Mutating an antibody Fv against a mycobacterial DNA-binding protein

An arginine at the end of a helix stands out in this site on the target, a DNA-binding protein from Mycobacteriaceae: loops from both antibody chains converge on it.

Target sequence: MNTSPPETAGPKEVAAVLHTTEQGLAQMRYRGMGPKFIKVNRKVLYRWSDVNAYLDANTVQRTDGPRGIA

Starting design: VH: QVQLQQWGAGLLKPSETLSLTCAVYGGSLRGYAWSWIRQPPGKGLEWIGEINHRGIALYNPSLKSRVTISVDTSKNQFSLKLSSVTAADTAVYYCARLALRSGFLTLDNWGQGTLVTVSS VL: DVVMTQSPLSLPVTPGEPASISCRSSQSHVDSDGNSFVDWYLQKPGQSPQLLIYLTSKRASGVPDRFSGSGSGTDFTLKISRVEAEDVGVYYCMQVGINSVTFGQGTKVEIK

That arginine, R31, forms a salt bridge with VH E50 and hydrogen bonds with the backbone of CDR-L3. Binder residues carry VH or VL, all others belong to the target, and numbering is sequential along each chain. Every structure and binding effect here is computed rather than measured.

1. Do VH L98V and VL V30R together weaken or strengthen the binder's grip? Neither: the predicted grip is essentially unchanged. In CDR-H3, VH L98 rests against R31, whereas the shorter valine only grazes M33. In CDR-L1, VL V30 brushes Q23, and the arginine finds no lasting partner. VH L58 and VL N99 also lose their packing on Y30, apparently at little net cost. The starting design remains the running best.

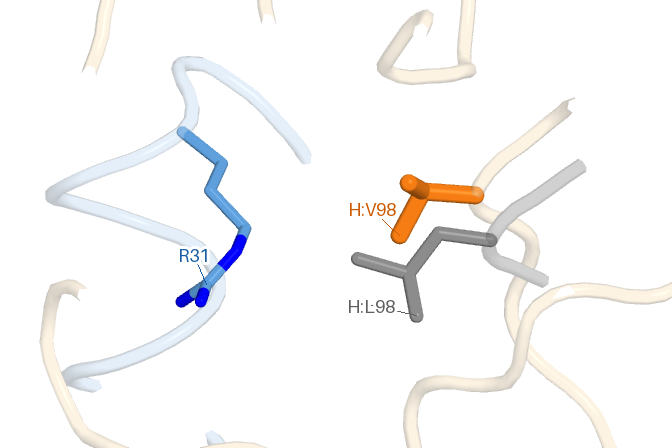
VH L98V near target R31, with the old side chain in gray, the new one in orange and target residues in blue. Dashes in these pictures mark polar contacts in a single prediction; a bond that most other predictions lack is treated as absent in the text.

2. What is the predicted effect of VL I98L on binding? Neutral. This CDR-L3 isoleucine lies against A26 and Y30 while its backbone hydrogen-bonds to R31. Leucine keeps all of this and also reaches Q27, and VL D31 gains a hydrogen bond to T21. The two similar hydrophobic side chains seem interchangeable here, and the running best is unchanged.

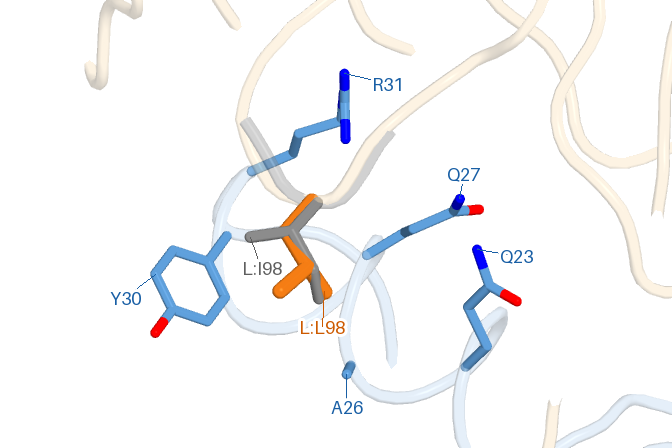
VL I98L beside target A26, Q27, Y30 and R31.

3. Could VH R30L with VH F104A weaken the interaction? Yes, the pair is predicted to weaken it and is dropped. VH R30 in CDR-H1 only skims R67, while VH F104 in CDR-H3 covers T20 and T21. The variant cannot be placed reliably on the target. Shrinking a ring to a methyl group plausibly removes useful packing, but neither mutation is tested alone.

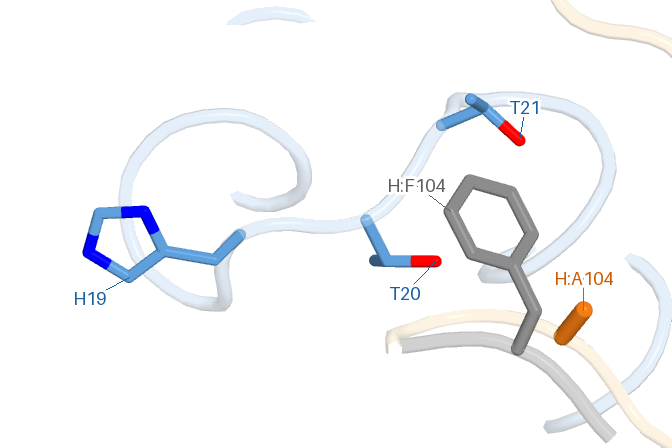
VH F104A beside target H19, T20 and T21.

4. Do VL S36Q and VL N99Y loosen or tighten the grip? Neither: the modelled grip stays about the same, and the running best stands. VL position 36, in CDR-L1, has no stable contact before or after. In CDR-L3, tyrosine leans on Y30 as asparagine does, with no evident reward for its ring. VL D31 gains packing and a hydrogen bond at Q23, while VH N52 loses its bond to the G32 backbone, so these shifts may cancel.

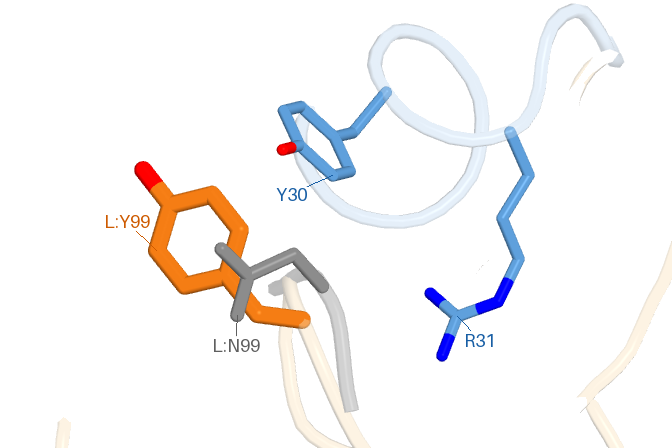
VL N99Y beside target Y30 and R31.

5. What is the computed effect of VL N99T on binding? Positive. Threonine sits against Y30 just as asparagine does, and VH L58 loses its own contact with that ring, so the contacts do not explain the gain. A small, beta-branched side chain may steady CDR-L3 in a way that asparagine and tyrosine do not. This variant becomes the running best.

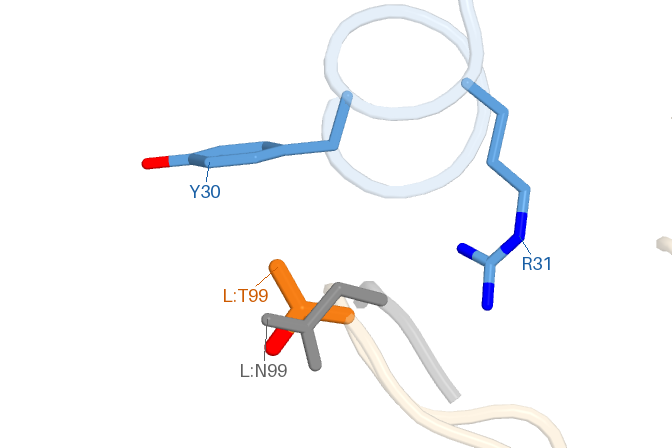
VL N99T beside target Y30 and R31.

6. Could VH F104L with VL D31S weaken the interaction? Yes, weaker binding is expected, and neither is kept. In the running best, VH F104 packs against T20 and T21, and VL D31 in CDR-L1 both touches and hydrogen-bonds to T21. The new contacts are uncertain. Leucine lacks a flat ring and serine has less reach than aspartate, so either could loosen the hold on this threonine pair.

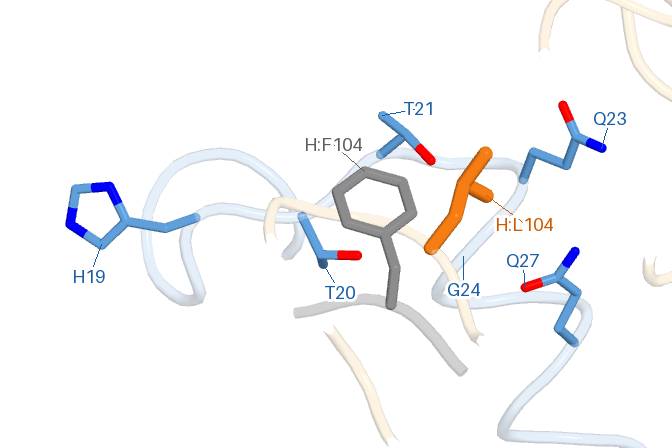
VH F104L among target H19, T20, T21, Q23 and Q27.

7. Does VL G97P weaken or strengthen the grip? It weakens the predicted grip and is discarded. This CDR-L3 glycine hydrogen-bonds to R31 through its backbone, and with proline no dependable binding arrangement emerges. Glycine allows backbone angles that proline's ring forbids, so the mutation probably distorts the loop around the arginine.

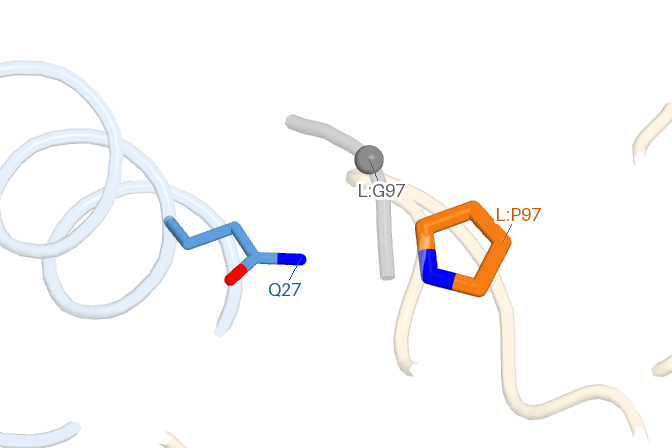
VL G97P near target Q27.

8. What is the expected effect of VH L58Q with VH L98N on binding? Negative, so the running best stands. These leucines, in CDR-H2 and CDR-H3 respectively, both press against R31; where the replacement amides would sit is unclear. Arginine has a hydrocarbon stem and flat faces that suit nonpolar neighbours, and making both leucines polar at once may strip away too much of that cover.

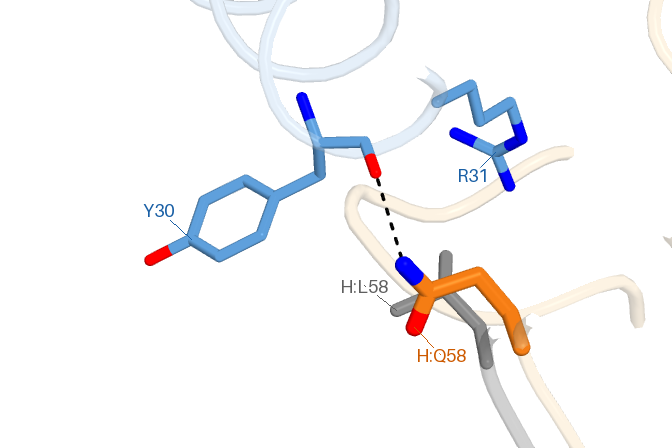
VH L58Q beside target Y30 and R31.

9. Could VH G31D with VH F104H weaken the interaction? Unlikely; the pair is predicted to strengthen it. The CDR-H1 glycine only brushes M33 and R67, whereas aspartate packs against R67 and forms a salt bridge with it. Histidine touches T20 and T21 more lightly than phenylalanine does. VL F37 replaces VL D31 in packing on T21, and VH L105 loses its packing on R31. The new charge pair is a plausible cause, though not an isolated one. Both mutations join the running best.

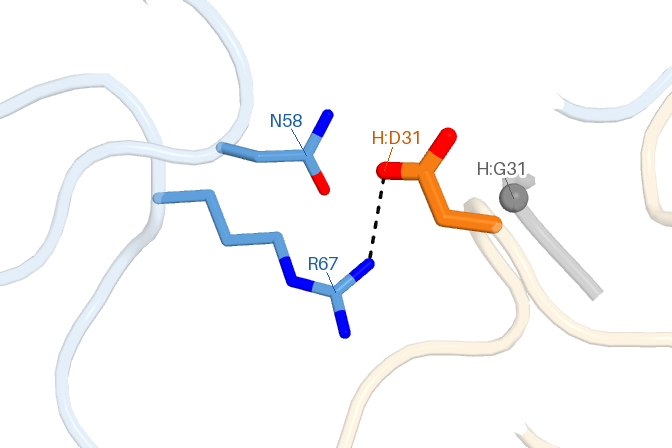
VH G31D beside target N58 and R67.

10. On this new background, does VL G97P loosen or tighten the grip? It greatly loosens the computed grip and is again discarded. The glycine backbone still bonds to R31, and the proline variant again has no trustworthy placement. The changes in VH evidently do not relieve what looks like a strict demand on the shape of CDR-L3.

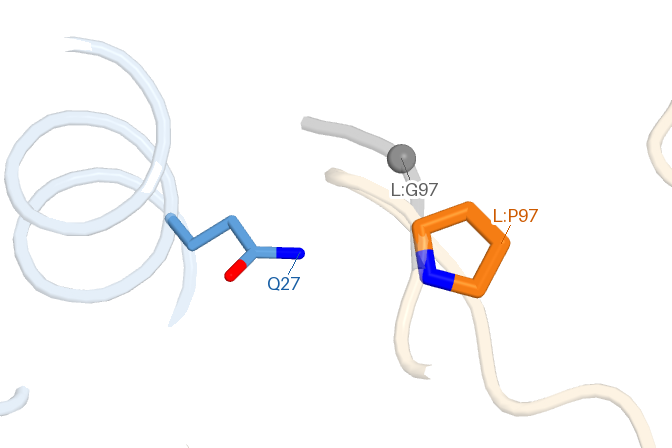
VL G97P near target Q27.

11. What is the predicted effect of VH S102R with VH G103D on binding? Strongly negative, and both are dropped. In CDR-H3, VH S102 skims H19 and the VH G103 backbone hydrogen-bonds to T20. The variant's contacts cannot be assigned with confidence. Larger, charged side chains may block this close approach, or losing glycine may reshape the turn.

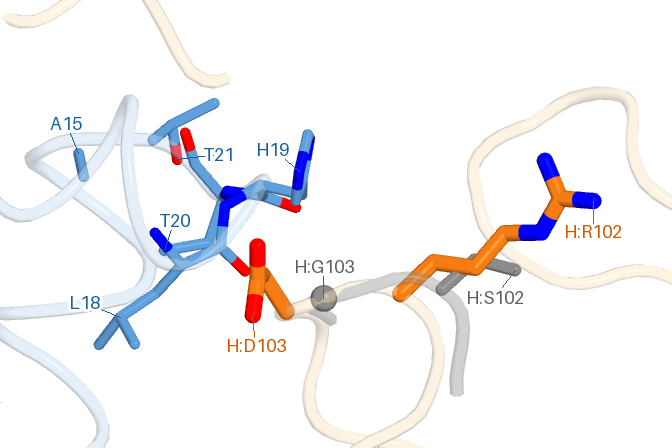
VH S102R and VH G103D, laid onto the earlier design's pose, near target H19, T20 and T21.

12. Could VH D31V with VL I98T weaken the interaction? Yes, it is expected to become far weaker, and the running best stands. VH D31 pairs with R67, while VL I98 packs against A26 and Y30 and bonds to R31 through its backbone. No reliable complex emerges for the variant. Valine cannot form a salt bridge and threonine offers less hydrophobic surface, so two separate patches may suffer together.

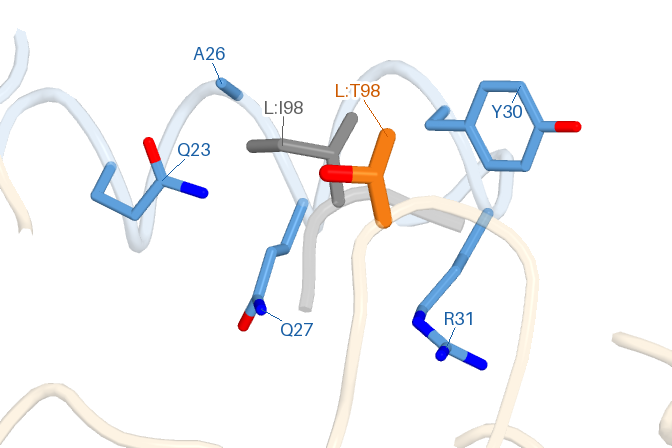
VL I98T beside target A26, Q27, Y30 and R31.

13. Do VH D31N and VL S100V weaken or strengthen the grip? They weaken the modelled grip and are not kept. Asparagine resembles aspartate but lacks its charge: the salt bridge disappears, leaving faint contact with M33, N58 and R67. In CDR-L3, valine merely grazes R31, without the backbone hydrogen bond that serine makes. VL I98 also slips off A26, while VL D33 gains packing on T21. Either lost bond to an arginine could account for the decline.

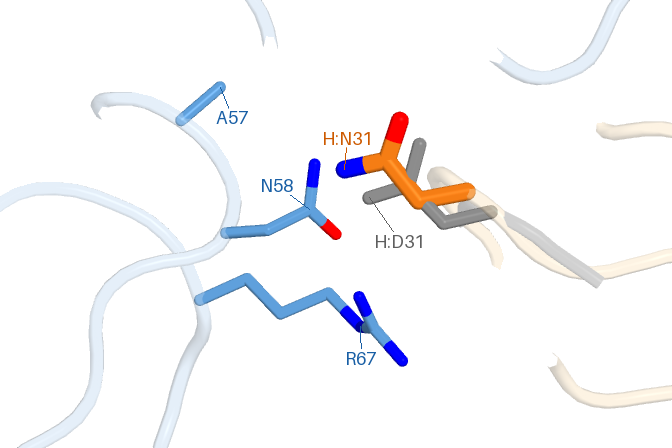
VH D31N beside target A57, N58 and R67.

14. What is the computed effect of VH R30D with VL I98L on binding? Positive. VH R30 has no lasting contact, whereas the aspartate's backbone hydrogen-bonds to R67. Neighbouring VH D31 now packs against Y54 and hydrogen-bonds to it and to the G34 backbone, though VL F37 leaves T21. Leucine preserves isoleucine's contacts with A26, Y30 and R31. Because VL I98L alone is neutral in trial 2, the charge reversal near positive R67 is the likelier cause, although the background differs. Both mutations enter the running best.

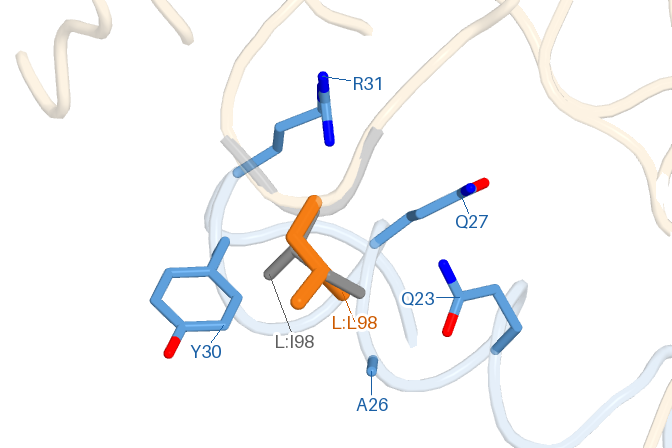
VL I98L beside target A26, Q27, Y30 and R31.

15. Could VH R54S with VH L58N weaken the interaction? Unlikely; stronger binding is predicted, and both CDR-H2 mutations are kept. VH position 54 has no steady contact with either side chain. At VH position 58, leucine's packing on R31 gives way to a hydrogen bond from asparagine to the Y30 backbone. Unlike in trial 8, the amide is shorter and VH L98 remains in place. The new bond may help, as may removing a positive charge from a loop near R31, but the two are not separated.

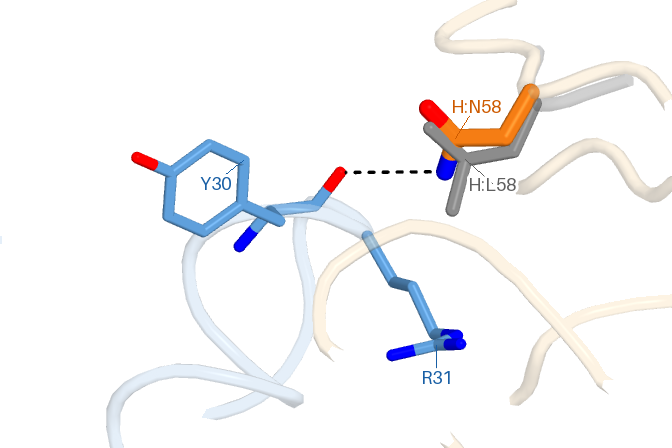
VH L58N beside target Y30 and R31.

The design from trial 15 is the best overall and is predicted to bind far better than the start. It carries VH R30D, VH G31D, VH R54S, VH L58N, VH F104H, VL I98L and VL N99T.

Final design: VH: QVQLQQWGAGLLKPSETLSLTCAVYGGSLDDYAWSWIRQPPGKGLEWIGEINHSGIANYNPSLKSRVTISVDTSKNQFSLKLSSVTAADTAVYYCARLALRSGHLTLDNWGQGTLVTVSS VL: DVVMTQSPLSLPVTPGEPASISCRSSQSHVDSDGNSFVDWYLQKPGQSPQLLIYLTSKRASGVPDRFSGSGSGTDFTLKISRVEAEDVGVYYCMQVGLTSVTFGQGTKVEIK

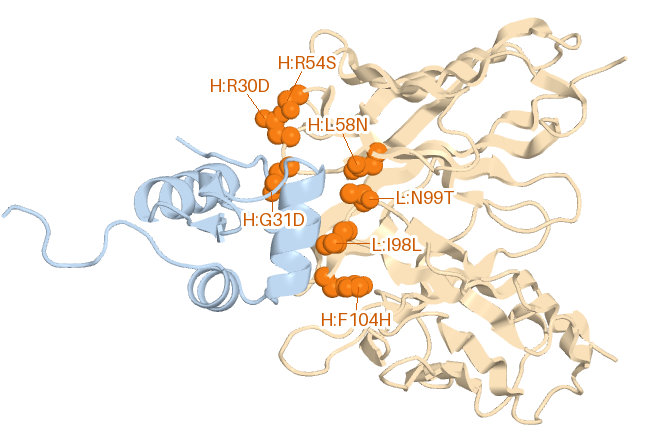
The whole final complex, with the target in pale blue, the binder in pale orange and side chains that differ from the start as orange spheres.

The predictions favor a binder that encloses R31, with an acid at VH E50, nonpolar cover from VH I56 and VH L98, and backbone hydrogen bonds from VL G97, VL L98 and VL S100. Around Y30, they favor leucine or isoleucine at VL position 98, threonine at VL position 99 and, alongside VH S54, asparagine at VH position 58. Aspartates at VH positions 30 and 31 suit the patch formed by R67 and Y54. VH L100 and VH L105, never varied, supply hydrophobic packing around M28, and a flat ring, phenylalanine or histidine, appears to suit VH position 104.

The clearest thing to avoid is proline at VL position 97. On the less direct evidence of paired mutations, the predictions also disfavor large charged residues at VH positions 102 and 103, loss of the VH D31 charge, valine at VL position 100, and polar residues at position 98 of either binder chain.